# Nanobody mutations against a YCII-related domain-containing protein

A histidine sat among acidic and hydrophobic helical residues in the binding site of the target, a YCII-related domain-containing protein from Pseudomonadota. All structures and outcomes here came from computation, and none was measured at the bench.

Target sequence: MKHFIVEARYLVPFEEIKATIPRHRAFLQKGYDLGLFLCSGPKEPATGGFLLARANSQAELEAFFEDEPFHIASLASFSFIEFQPVKRQDWTGHWFGEVRNSTI

Starting nanobody: EVQLVESGGGLVQPGGSLTLSCAASGFTFSSYIMAWYRQAPGKKRELVAAISRSGTPYYMDSVKGRFTISRDNAKNSVYLQMNSLRAEDTAVYYCARKLPFAPEFTSWGQGTLVTVSS

Modelled complex:
Amino acid sequence: MKHFIVEARYLVPFEEIKATIPRHRAFLQKGYDLGLFLCSGPKEPATGGFLLARANSQAELEAFFEDEPFHIASLASFSFIEFQPVKRQDWTGHWFGEVRNSTI
Amino acid sequence: EVQLVESGGGLVQPGGSLTLSCAASGFTFSSYIMAWYRQAPGKKRELVAAISRSGTPYYMDSVKGRFTISRDNAKNSVYLQMNSLRAEDTAVYYCARKLPFAPEFTSWGQGTLVTVSS
């Protein structure tokens, strides 16, 4: 299982985003229900959003986001950044899994 | 070369129906989000409906329940079924293709005029 930061950057003023936020949140709930997402929220200031996700590959995660409402409507662009969670709080291990040994 | 050719526009009475079609060529149709935009005189171009590569639609609130977007990847075509038309739907309608996750790279057709008038 691989881990990603998903970043959305708004392409339009926030006033044009607001009407689609409920659809976006309903979409994200599907990922939470599947255990794919750890947390997400708007940036501060609200120029976009961030999401912590897991999937078997970036291609799998992109396929999941194919039907995301901001994406379909071109209200935001999306970036997928894979990272290695080598340090995390122990109580998050049920989602991140085992920390790899640093003998590499 | 990329071509997007809209058809099906015309004059219709309020409450009437039209079907718009867009024939696409010069690119891998199934790799793009397809969309319909419209522009009324003195207004900016606005998204009406979009459809993902897998066929999931999105609609602006004012057309939800009245308009249906669909695509046929075998025919390289996207359609907009417009029902219960209103005077405020009068606009030039444009077919667009959008690159997934990078919509800055949108290509447009020439447009087809829809006039809703008594």

The nanobody's CDR2 lay against target E66, D67 and I72, while CDR3 reached the histidine, target H71. Each mutant was made from and compared with the parent sequence, meaning the best design so far. All mutated positions belonged to the nanobody, numbered sequentially along its chain.

## A50I and F101S

A50 in CDR2 touched target I72. F101 in CDR3 nestled among target E62, F65, H71, F78 and F80, making a backbone hydrogen bond to the histidine. Predicted affinity was lower, and no reliable pose emerged. Lost aromatic packing or crowding by isoleucine could have been responsible.

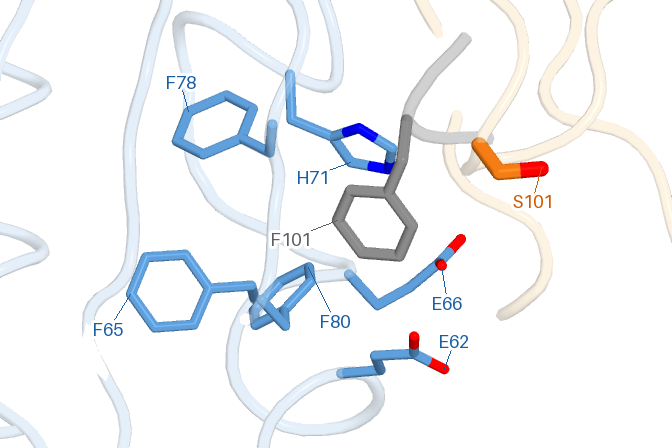
F101S laid onto the parent's pose near target F65, H71 and F80, with the old side chain gray, the new one orange and target residues blue. Each close-up shows one of several predicted models, with close polar atoms joined by dashes; a bond that most other predictions lack is treated as absent in the text.

## R53Y

R53 in CDR2 held target E66 through a salt bridge, packing and a backbone hydrogen bond. With tyrosine, the modelled interaction got weaker. The nanobody's placement became uncertain, plausibly because a neutral ring could not replace the charge pair.

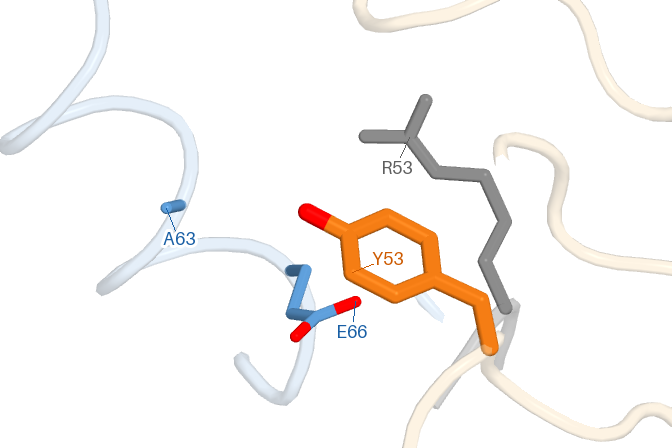
R53Y beside target A63 and E66.

## R53Y and P103W

This mutant replaced both R53, the partner of target E66, and CDR3's P103, which rested on target L11 and S74. Predicted affinity fell, with no dependable pose. R53Y had been unfavorable alone, so tryptophan's effect remained unclear.

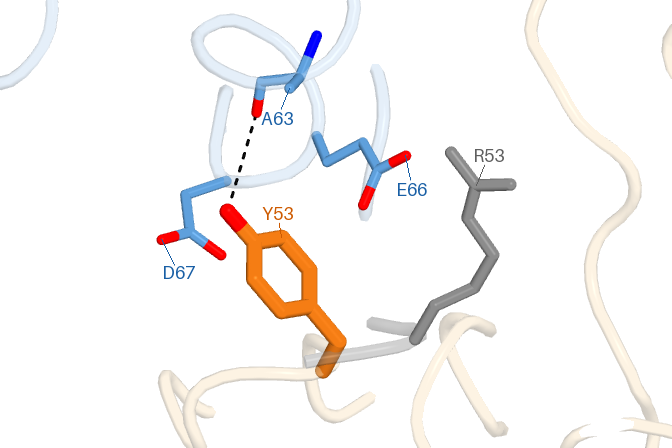
R53Y with target A63, E66 and D67.

## T56S

T56 in CDR2 hydrogen-bonded to target D67 and touched both it and target I72. Predicted affinity was essentially unchanged, and the parent sequence stayed. Serine kept the aspartate contacts but lost the isoleucine, suggesting that threonine's methyl group contributed little.

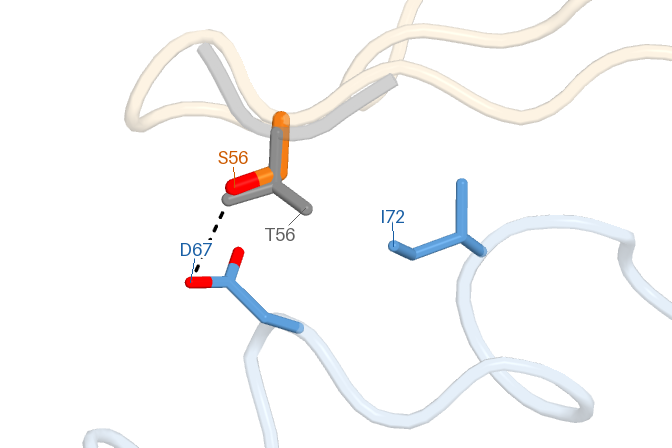
T56S near target D67 and I72.

## Y58D and K98R

Y58 in CDR2 hydrogen-bonded to target T20 and lay across target R23, I72 and A73. K98 in CDR3 touched and hydrogen-bonded to target S74. Together, the mutations weakened the modelled interaction. No trustworthy pose remained, and the loss of the ring could not be separated from arginine's bulkier tip.

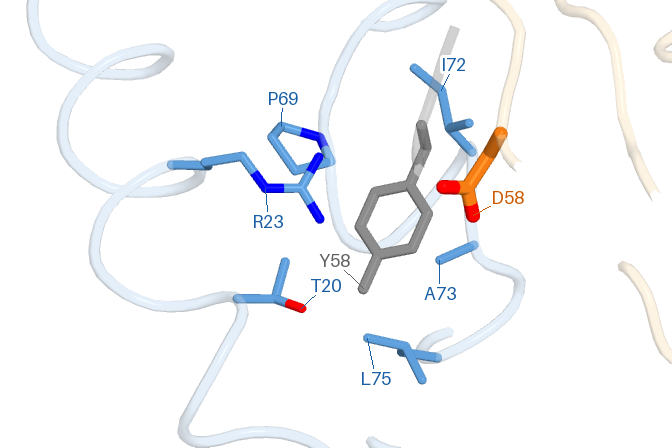
Y58D among target T20, R23, I72 and A73.

## Y58D

Here aspartate alone replaced the tyrosine spanning target T20, R23, I72 and A73. Predicted affinity was again lower and the pose unresolved. Despite the positive target R23 nearby, a short carboxylate apparently could not substitute for the ring's reach and surface.

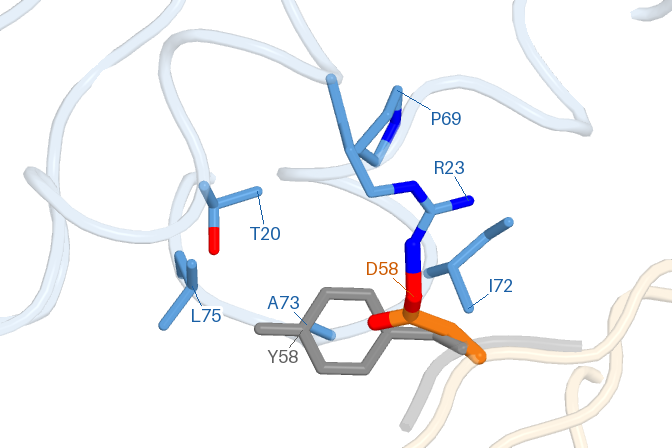
Y58D with target T20, R23, P69 and L75.

## R53Y and F101I

R53 paired with target E66, and F101 occupied the aromatic patch around target F65, H71 and F80. Replacing both gave a weaker modelled interaction and no settled pose. Isoleucine may have fitted the patch poorly, but R53Y alone could have accounted for the decline.

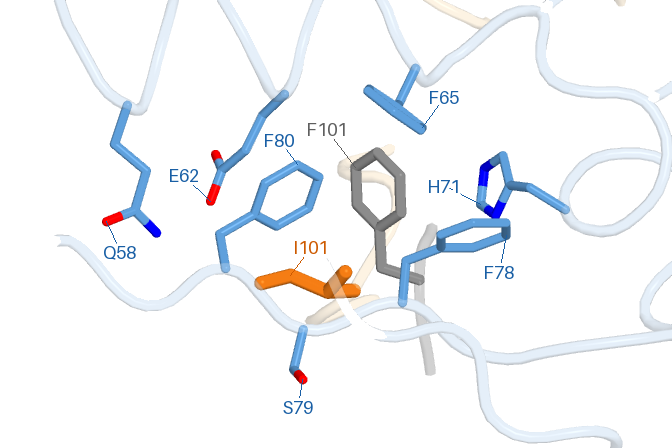
F101I near target F65, H71, F78 and F80.

## S54G

S54 in CDR2 made a hydrogen bond to target D67. On removal of its side chain, the modelled interaction got stronger, and this mutant became the parent sequence. G54 had no persistent target contact, so contacts did not explain the gain. Glycine may have eased the loop's turn.

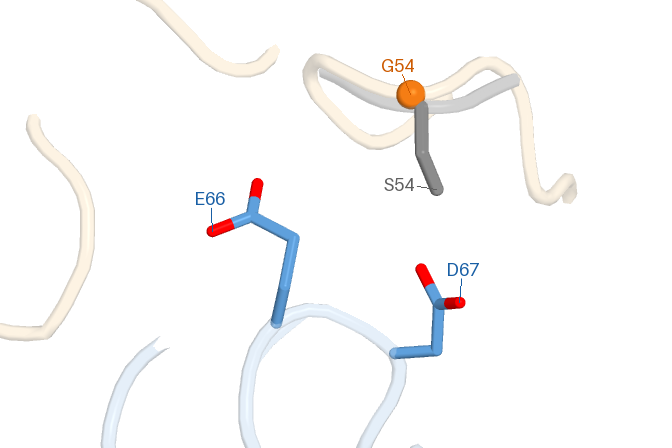
S54G beside target E66 and D67.

## Y58S and K98T

Y58 covered target T20, R23, I72 and A73, while K98 hydrogen-bonded to target S74. With these shorter side chains, predicted affinity was much lower. The nanobody could not be placed reliably, perhaps because two loops lost their footholds at once.

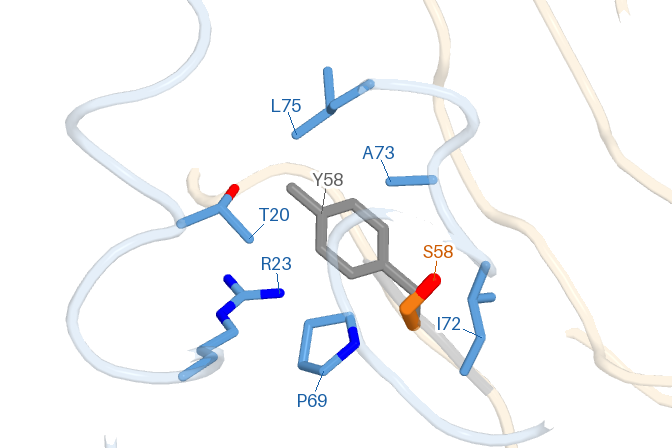
Y58S laid onto the parent's pose among target T20, R23, I72 and A73.

## P103S and E104R

P103 rested against target L11, S74 and S77, whereas its CDR3 neighbor E104 had no lasting target contact. The modelled interaction got much stronger, and both mutations entered the parent sequence. S103 traded proline's packing for a backbone hydrogen bond to target S74, which R104 only grazed. Serine's backbone NH, absent in proline, may have allowed that bond, and the charge reversal may have suited a partly acidic site. Neither mutation was tested alone.

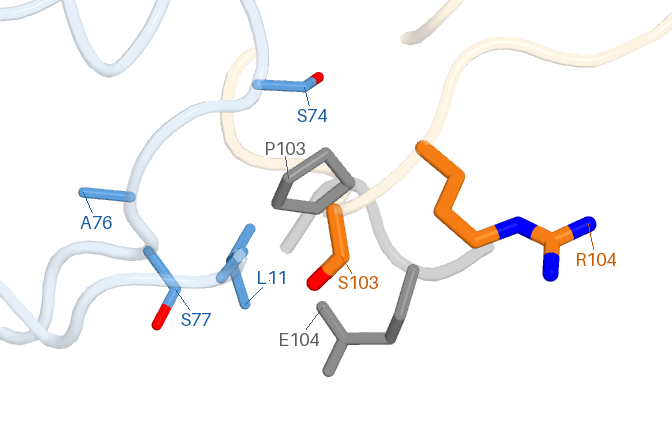
P103S and E104R near target L11, S74 and S77.

## K98V

K98 now hydrogen-bonded to both target S74 and the backbone of target H71. Valine lowered predicted affinity sharply and left no credible pose. Its short, nonpolar side chain could donate neither bond, which probably explained the loss.

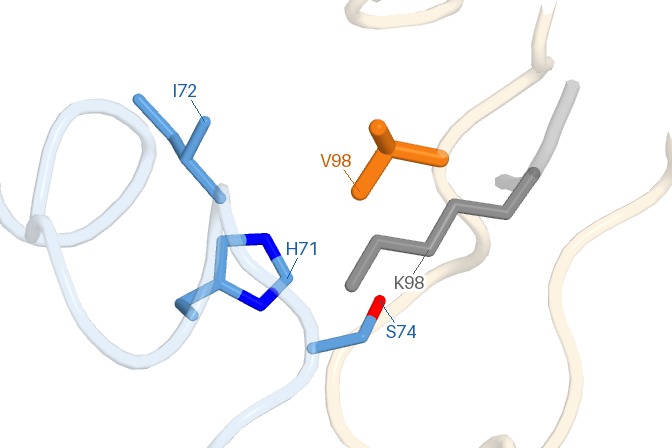
K98V with target H71, I72 and S74.

## F101Q

F101 lay against target E62, F65, E66, H71, F78 and F80, with its backbone bond to the histidine. The glutamine mutant had lower predicted affinity. Q101 made no sustained target contact, although nanobody P100 gained a backbone hydrogen bond to target H71. A flexible, polar amide seemed a poor match for the aromatic patch.

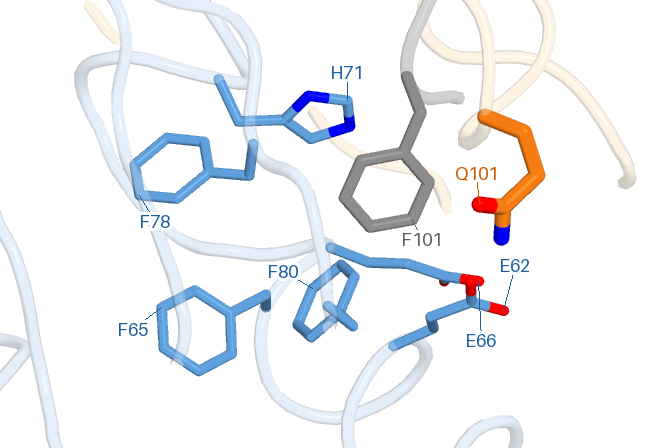
F101Q among target F65, H71, F78 and F80.

## S31D and S103Q

S31 in CDR1 had no regular target partner, and S103 made a backbone hydrogen bond to target S74. Predicted affinity was higher, and the pair was carried forward. Q103 kept that bond and added packing against target L11 and S77, while D31 stayed unengaged. Glutamine's reach was a plausible cause, though an indirect effect of aspartate could not be excluded.

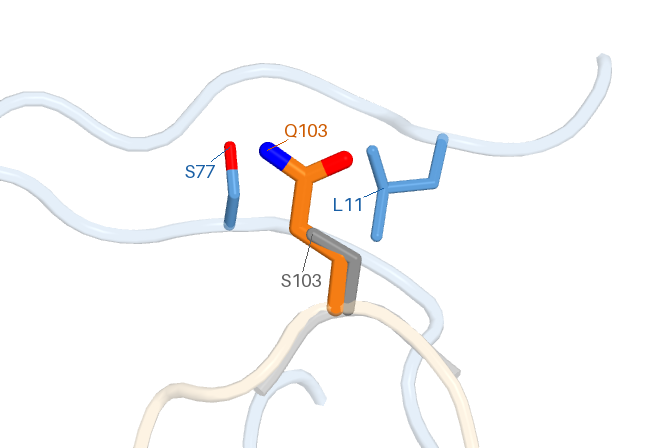
S103Q beside target L11 and S77.

## D31L and Q103S

D31 lacked a stable target contact, while Q103 touched target L11 and S77 and bonded to target S74. In this mutant the modelled interaction got weaker. L31 found no partner, and S103 retained only the backbone bond. This fitted a role for glutamine's packing, but again both positions had changed together.

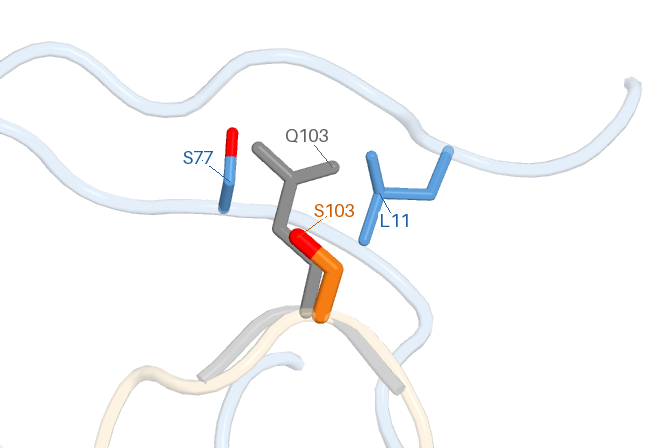
Q103S beside target L11 and S77.

## P100S

P100 in CDR3 leaned on target E66. With serine there, predicted affinity dropped steeply. S100 merely brushed target E66 and H71. Nanobody F101 lost its backbone bond to target H71, and nanobody Y58 lost contact with target L75, while nanobody I33 gained packing against target H71 and I72. These scattered shifts suggested that proline's rigidity had held the loop in position.

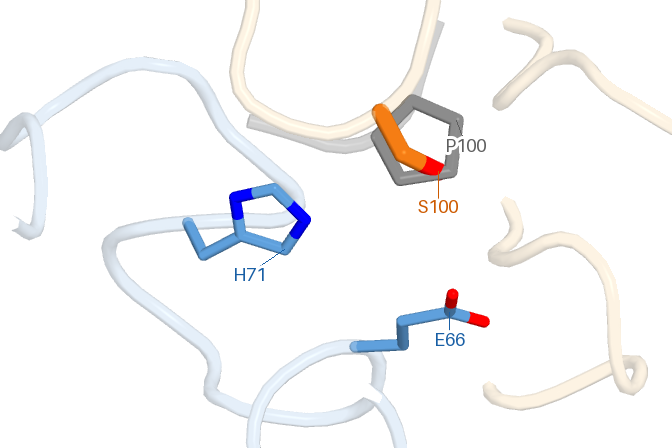
P100S near target E66 and H71.

## F101I and F105E

F101 contacted target E62, F65, E66, H71 and F80, and F105, also in CDR3, rested on target S74. The modelled interaction became much weaker, with no convincing pose. Losing either ring, or adding negative charge near a partly acidic site, could have contributed.

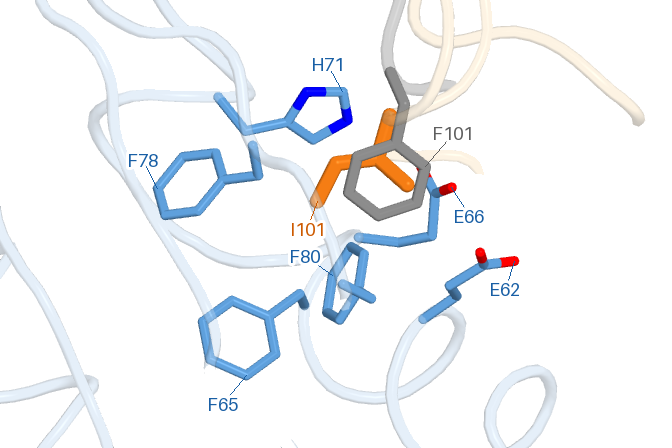
F101I among target E62, F65, H71 and F80.

## The design with S31D, S54G, P103Q and E104R

The best design overall carried these four mutations. Its predicted affinity was much higher than that of the starting nanobody, and its interface was modelled with confidence.

Final nanobody: EVQLVESGGGLVQPGGSLTLSCAASGFTFSDYIMAWYRQAPGKKRELVAAISRGGTPYYMDSVKGRFTISRDNAKNSVYLQMNSLRAEDTAVYYCARKLPFAQRFTSWGQGTLVTVSS

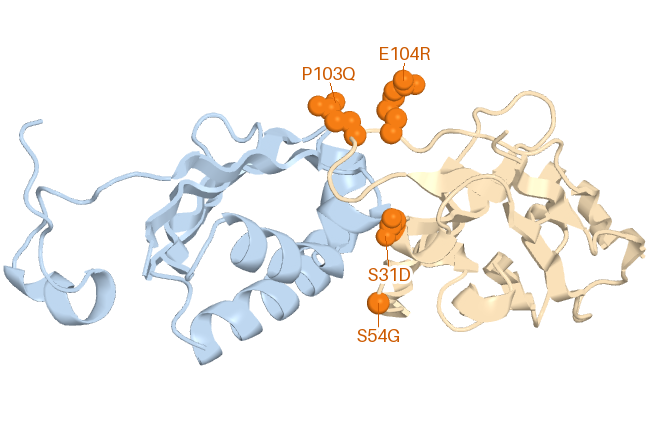
The whole final complex, with the target pale blue, the nanobody pale orange and side chains that differ from the start as orange spheres.

In CDR3, the predictions favored phenylalanine at 101 against target F65, H71 and F80, a rigid proline at 100, and lysine at 98 to donate hydrogen bonds to target H71 and S74. At 103 they favored a backbone bond to target S74 and a side chain, such as glutamine, long enough to reach target L11 and S77. The separate contributions of nanobody positions 31, 103 and 104 remained unresolved.

In CDR2, they favored arginine at 53 opposite target E66, tyrosine at 58 across target T20, R23 and A73, and glycine at 54. Small hydroxyl side chains at 52 and 56 engaged target D67, with serine or threonine about equally suitable at 56. The predictions argued against replacing the rings at 58 or 101 with smaller polar groups, removing the long basic side chains at 53 or 98, and loosening the backbone at 100.